User: Which surface of the target does the binder cover? The target is a cytotoxin from Selenomonadales, possibly one domain of it: MPKISRSDKFIKELRKLVGKGVLTIEQVEKFLRLIEENPRHPSLRIKKIQGTADIFEASVNMSVRVSFQYIKPDTVYLRNIGEHDMTLKRP

The starting nanobody is: EVQLVESGGGLVQPGGSLRLSCVGSGRLERILFLGWYRQAPGQEPEFLARIILYFYPEYADSVKGRFTISRDLAKSTVYLQMDYLKPEDTAVYYCNAEFIRKNTEAWGQGTQVTVSS

Backbone model:
Amino acid sequence: MPKISRSDKFIKELRKLVGKGVLTIEQVEKFLRLIEENPRHPSLRIKKIQGTADIFEASVNMSVRVSFQYIKPDTVYLRNIGEHDMTLKRP
Amino acid sequence: EVQLVESGGGLVQPGGSLRLSCVGSGRLERILFLGWYRQAPGQEPEFLARIILYFYPEYADSVKGRFTISRDLAKSTVYLQMDYLKPEDTAVYYCNAEFIRKNTEAWGQGTQVTVSS
Repeated sequence: MPKISRSDKFIKELRKLVGKGVLTIEQVEKFLRLIEENPRHPSLRIKKIQGTADIFEASVNMSVRVSFQYIKPDTVYLRNIGEHDMTLKRP
Repeated sequence: EVQLVESGGGLVQPGGSLRLSCVGSGRLERILFLGWYRQAPGQEPEFLARIILYFYPEYADSVKGRFTISRDLAKSTVYLQMDYLKPEDTAVYYCNAEFIRKNTEAWGQGTQVTVSS
């Protein structure tokens, strides 16, 4: 199973989204479990972000997205979390 | 609110191992970080390890490779496996929770670990 790590920016953004009520900790936990155990789950809607070599986007809920990279040999690195248009602007 | 209860401390010889447990209760959904700190007499508290949700754990350099933090979300428990213990690991070990709201946290009561011949 992959190691899941994250930027400090990701944590700051996470706190903001939970504070705004658009994201719950349970939703983040479910997302992380899916990335670890079933990354092909259709709810993740993983796709490569256009204009980047190795940055991908996944869905946490209807409005919240995560940008991430695969780092060899075994790491998923979470870069940003935000409402949909925000992650595209800052992959 | 959140309560944290540590267990598993004790006396161990150099080179030995101990596993600390921290059982949480209360409103656990507000927790962002779970971690371990220690404090020896006359010293400042020292960060040891922390885990955020399912993210890969972070460790202080002084314990990397010897200590392992893990979490069992179903049991609301965090563990600290301590291997290759040295006399300088002697301290009171504390479980800590940081909440999603900034500058709010909970601490356990502490458990004594003594590494001596």

Reply: It covers a helical face and adjoining strands. Numbering sequentially along each chain, the target offers hydrophobic side chains such as I4, I11, I25, V28 and L32, alongside charged R6, R15, E29 and R33. Nothing here is measured in a lab: structures are computed, and each effect is judged from how a prediction model rates the interface.

User: The first trial changes the binder's L to Y at position 32 (CDR1), Y to D at 56 (CDR2) and R to W at 101 (CDR3). L32 packs against target R15, which R101 grazes. Y56 touches target K3 and makes a backbone hydrogen bond with I4. What happens?

Reply: Predicted affinity decreases. No reliable pose emerges, and no single substitution can be blamed.

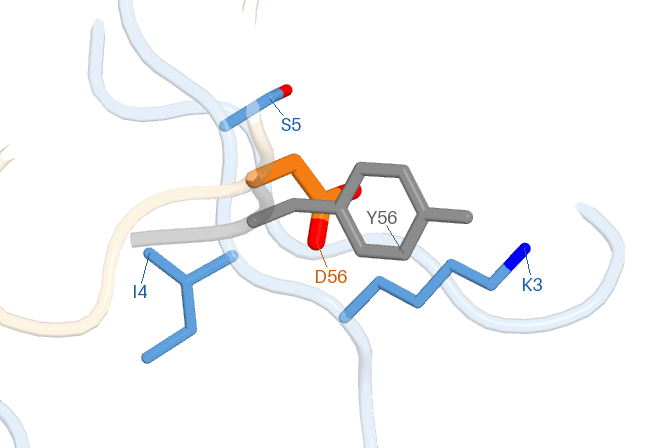
Y to D at position 56 near target K3, I4 and S5, with the old side chain gray, the new one orange and target residues blue. In every panel, a dashed line is a polar contact in that particular model; the text counts only contacts that most of the models share.

User: What about Y to M at position 54, F to D at 99 and K to R at 102? Y54 lies against target L32 and R33, F99 has a backbone hydrogen bond to target R15, and K102 brushes that arginine.

Reply: Predicted affinity is about unchanged, so the starting design remains the incumbent. M54 keeps the tyrosine's partners, while D99 and R102 make no lasting contact. Binder L53 picks up target I25, so gains and losses may cancel.

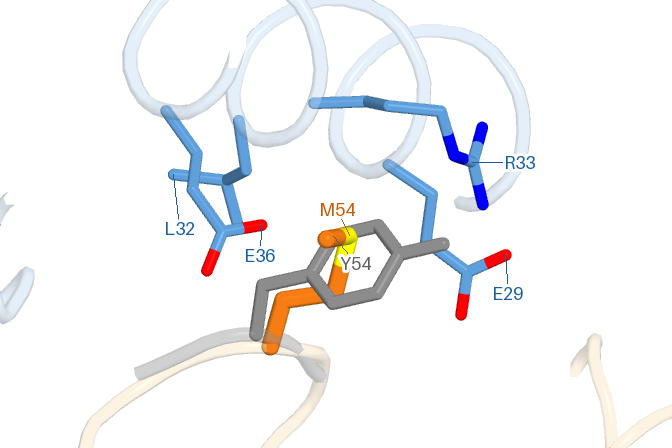
Y to M at position 54, with target E29, L32, R33 and E36.

User: And Y to F at position 54 alone, the same residue resting on target L32 and R33?

Reply: This is a poorer predicted binder, with no dependable pose. Only a hydroxyl is removed, yet methionine also lacks one and was tolerated alongside other changes, so the cause is unclear.

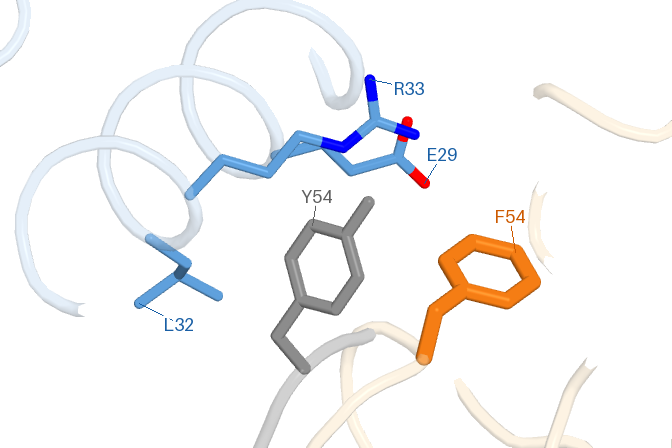
Y to F at position 54, overlaid on the earlier pose, with target E29, L32 and R33.

User: Binder I52, in CDR2, only grazes target R6 and I11. What does I to F at position 52 do?

Reply: The predicted effect is positive, making this the incumbent. F52 packs against both residues, probably because its ring spans a gap that isoleucine leaves. The pose shifts: binder R30 forms a salt bridge with target E29, while binder L53 leaves target V28, E29 and L32.

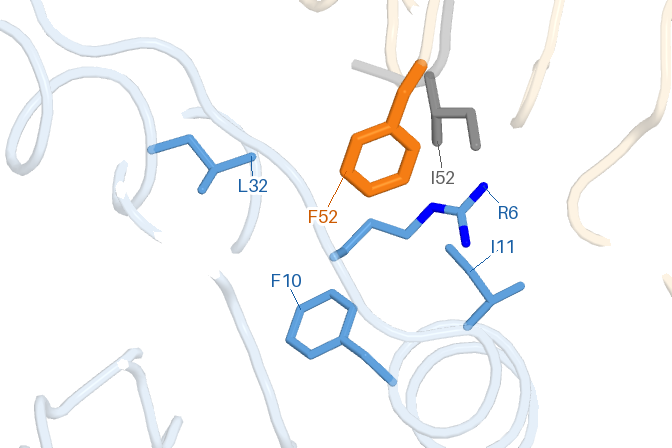
I to F at position 52, with target R6, F10, I11 and L32.

User: With that ring against target R6 and I11, how does F to Q at position 52 fare?

Reply: It is expected to be a weaker binder, and its placement is uncertain. A polar amide is probably a poor partner for the target's hydrophobic I11.

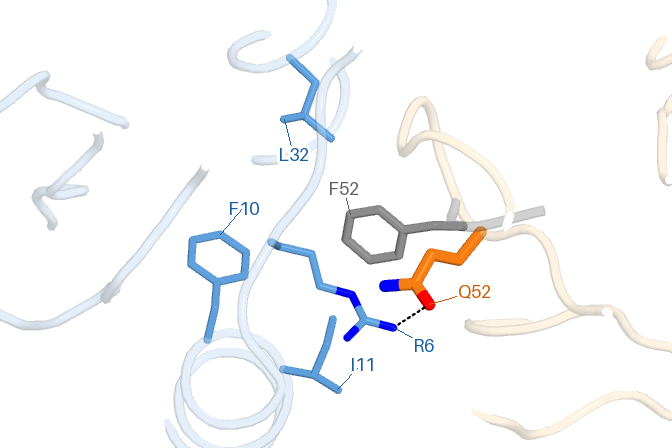
F to Q at position 52, with target R6, F10, I11 and L32.

User: Binder R50, in CDR2, sits near the like-charged target R6. What about R to S at position 50?

Reply: The calculation disfavors it. S50 has no lasting target contact. Removing repulsion would ordinarily help, so the contacts do not explain this result.

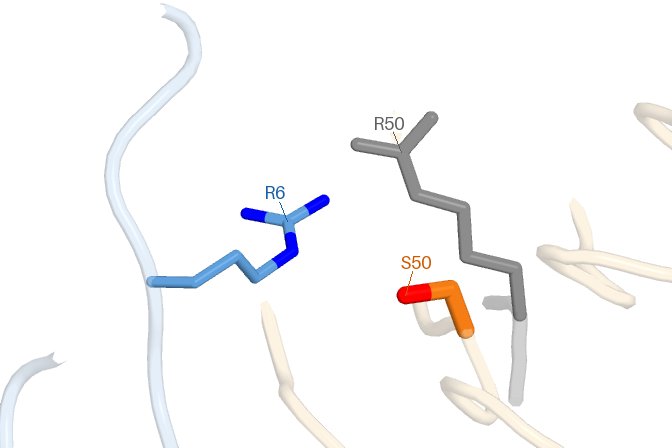
R to S at position 50, with target R6.

User: And F to V at position 52, replacing the ring that meets target R6 and I11?

Reply: Predicted affinity decreases sharply, and no convincing pose is found. Valine is hydrophobic but probably too short to reach across.

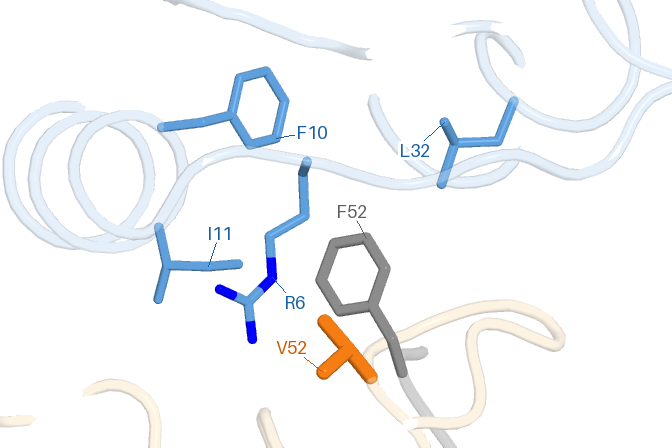
F to V at position 52, with target R6, F10, I11 and L32.

User: Next come F to Y at position 33 in CDR1, Y to F at 54 and Y to F at 56. F33 contacts target R6 and I11, and Y54 now just brushes target E29. Y56 packs against target I4, L32 and E36, hydrogen bonding to the last.

Reply: The predicted effect is negative. Y33 hydrogen bonds to target R6, F54 still skims E29, and F56 keeps I4 and L32 but loses E36. Binder R30's salt bridge also goes. The lost polar contacts may matter, but the substitutions cannot be separated here.

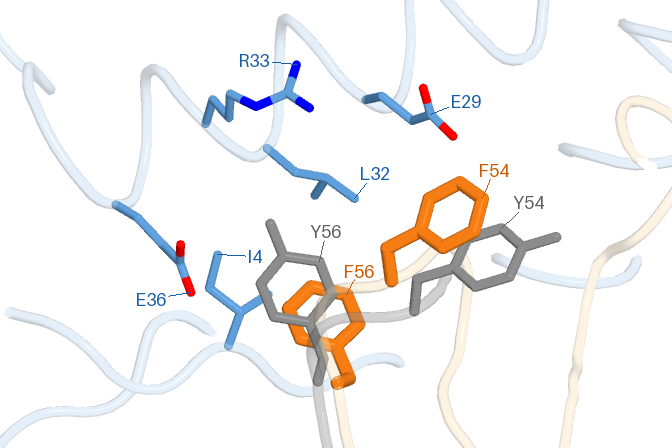
Y to F at positions 56 and 54, with target I4, E29, L32, R33 and E36.

User: Suppose F to Y at position 33 and Y to F at 56, with the same starting contacts, come instead with L to M at 34, a CDR1 residue that stays off the target?

Reply: This is a far better predicted binder, and all three substitutions enter the incumbent. In a shifted pose, F56 lies along target I4, S5, R6 and L32, Y33 touches I11, and M34 has no steady contact. Binder F52 trades target R6 for I25 and V28, plausibly a better hydrophobic seat.

The R30 salt bridge disappears here too, so it seems dispensable. The contrast with the previous trial points to keeping Y54, adding M34, or both.

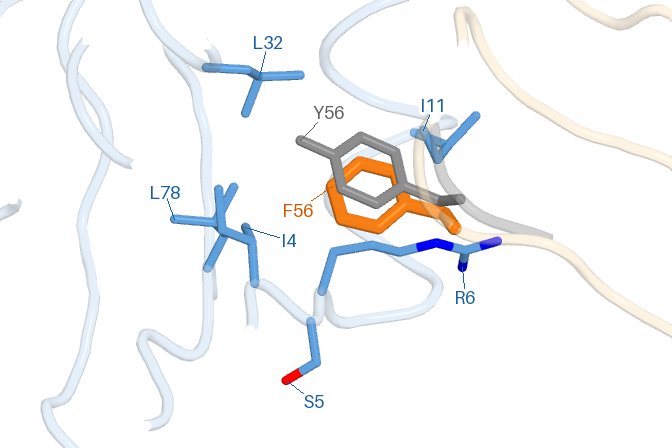
Y to F at position 56, the old binder overlaid on the new pose, with target I4, S5, R6, I11, L32 and L78.

User: The binder's L32 packs against target R15. What does L to F at position 32 do?

Reply: Predicted affinity increases, and F32 joins the incumbent. It keeps target R15 and adds I11, L14 and I25. The broader ring probably covers this hydrophobic patch more fully, outweighing the packing lost by binder Y33, I100 and K102.

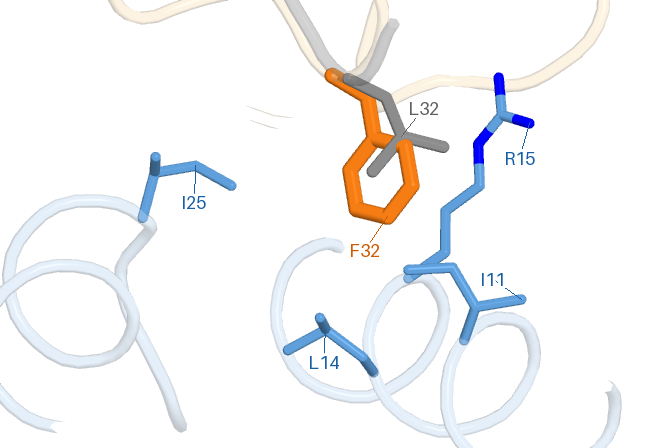
L to F at position 32, with target I11, L14, R15 and I25.

User: Now Y to I at position 33, Y to W at 54 and F to P at 99. Y33 skims target I11 and R15, Y54 packs against and hydrogen bonds to target R33 and E36, and F99's backbone bonds to R15.

Reply: This is expected to be a much weaker binder. P99 keeps the backbone bond, but I33 is out of contact and W54 merely grazes target E29. Binder F32 and F52 both leave target I25. Losing Y54's polar contacts and loosening the central packing could both contribute.

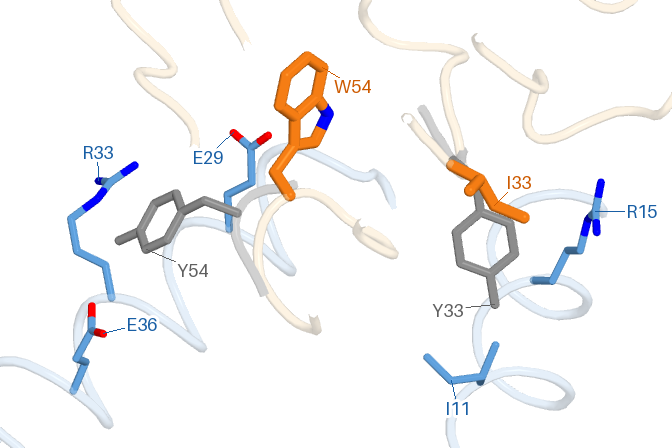
Y to W at position 54 and Y to I at 33, with target I11, R15, E29, R33 and E36.

User: Binder K102 hardly reaches target R15. What about K to W at position 102?

Reply: The predicted effect is neutral, and the incumbent stays. W102 packs against R15, as aromatic rings often do with arginine, but the contact apparently adds little.

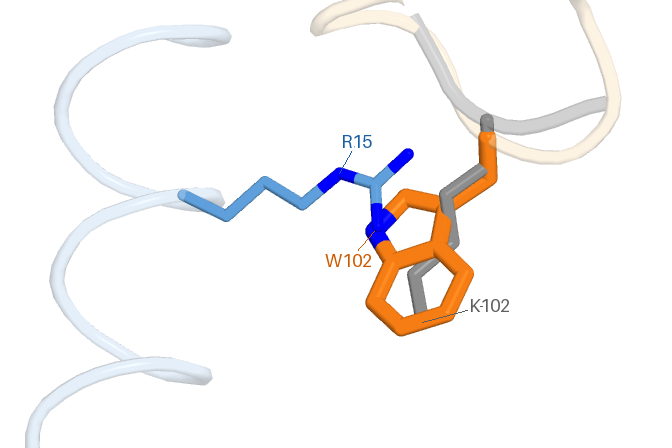
K to W at position 102, with target R15.

User: Binder L53, in CDR2, rests on target I25 and E29. How does L to D at position 53 fare?

Reply: It is a poorer predicted binder. D53 loses I25 and puts a negative charge beside E29, a likely repulsion. Binder Y54 also loses target E36, and a new salt bridge from binder K75 to E29 apparently cannot compensate.

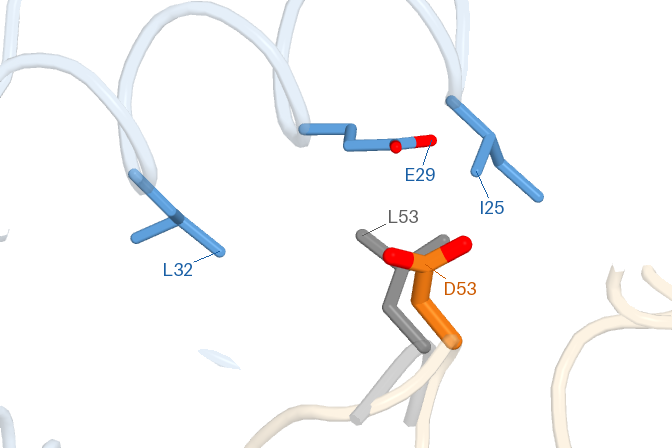
L to D at position 53, with target I25, E29 and L32.

User: Consider Y to N at position 33, F to Y at 52 and E to I at 98 in CDR3. Y33 skims target I11 and R15, F52 sits among target I11, L14, I25 and V28, and E98 forms a salt bridge with R15.

Reply: The calculation strongly disfavors this set. N33 makes no steady contact, Y52 retains only I11, and I98 just brushes R15. A hydroxyl in a hydrophobic patch and a lost salt bridge are both plausible costs, though neither is isolated.

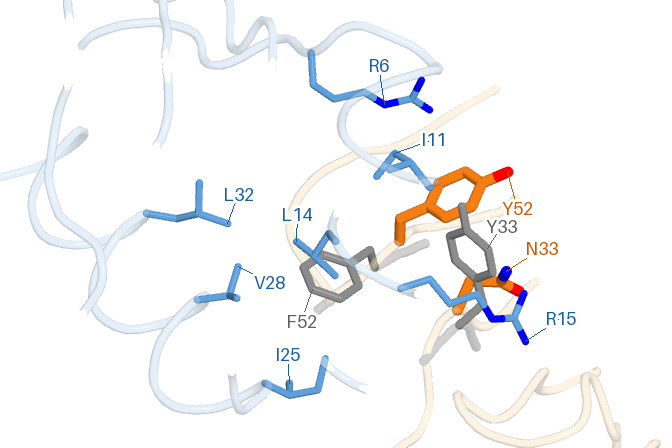
F to Y at position 52 and Y to N at 33, with target R6, I11, L14, R15, I25, V28 and L32.

User: And K to F at position 102, where lysine lightly touches target R15?

Reply: Predicted affinity holds about level, so lysine stays. F102 packs against R15 as tryptophan did, suggesting a permissive position.

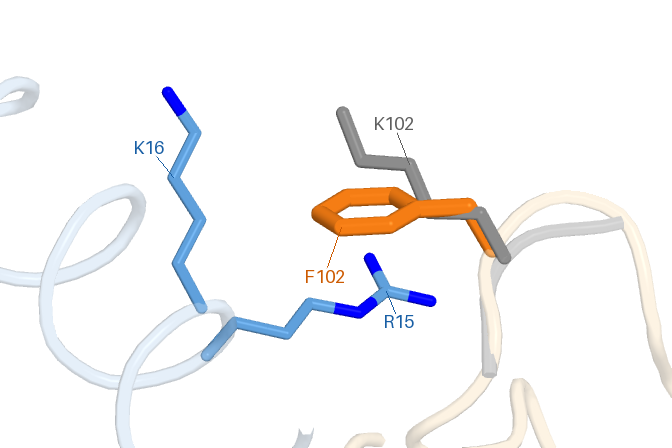
K to F at position 102, with target R15 and K16.

User: Binder F55, in CDR2, contacts target I4, L32 and E36. What about F to M at position 55?

Reply: The calculation shows no clear preference, and F55 is retained. M55 keeps the same partners, so a flexible hydrophobic chain seems able to replace the ring. Binder Y54's hydrogen bond moves to the backbone of target R33.

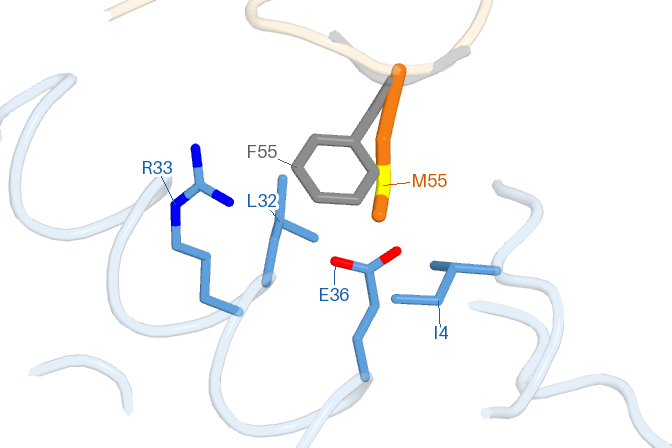
F to M at position 55, with target I4, L32, R33 and E36.

User: What does F to W at position 52 do, amid target I11, L14, I25 and V28?

Reply: The predicted effect is strongly negative. W52 exchanges target I25 for L32, and binder Y54 loses target E36 and its packing against R33. The larger ring probably pushes the loop out of position.

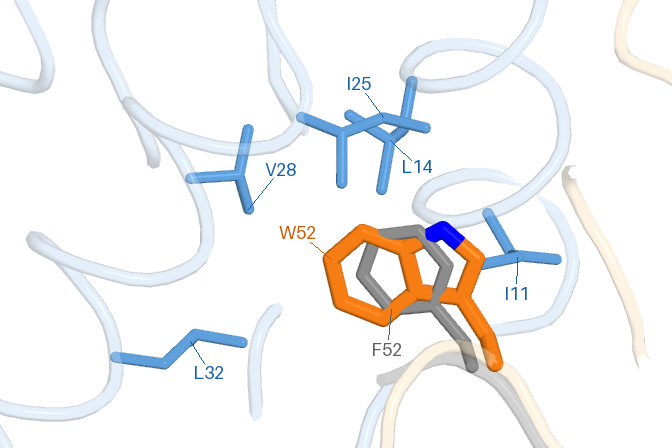
F to W at position 52, with target I11, L14, I25, V28 and L32.

User: Which design is best overall?

Reply: The incumbent carrying F32, Y33, M34, F52 and F56. It is a far better predicted binder than the start, with a confidently modelled interface: EVQLVESGGGLVQPGGSLRLSCVGSGRLERIFYMGWYRQAPGQEPEFLARIFLYFFPEYADSVKGRFTISRDLAKSTVYLQMDYLKPEDTAVYYCNAEFIRKNTEAWGQGTQVTVSS

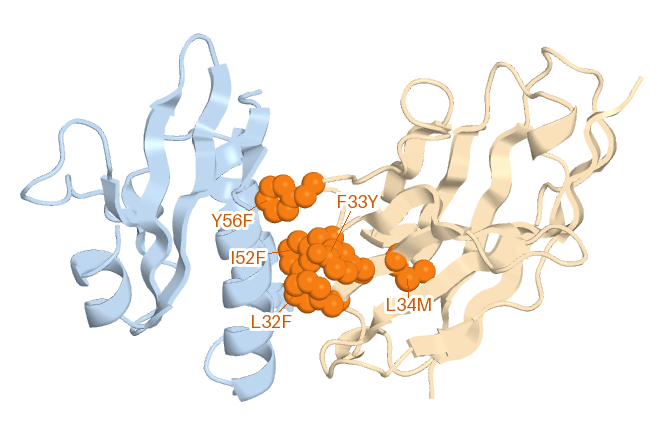
The final complex, with the target pale blue, the binder pale orange and side chains that differ from the start as orange spheres.

User: What does this target want from a binder?

Reply: The predictions favor phenylalanines at binder positions 32 and 52, covering the hydrophobic patch around target I11, L14 and I25. Position 52 looks particular about size and polarity. Beside the target's I4 and L32, the favored design has F56 and a hydrophobic residue at 55, where phenylalanine or methionine serves.

Polar contacts surround that core: binder Y54 with target R33 and E36, binder E58 with target R6, and binder E98 and the backbone at 99 and 100 with target R15. These describe the best model, without each being shown to be necessary.

The predictions argue against glutamine, valine or tryptophan at binder position 52, aspartate at 53 beside target E29, phenylalanine at 54 and serine at 50. An aromatic ring at 102 brings no predicted gain.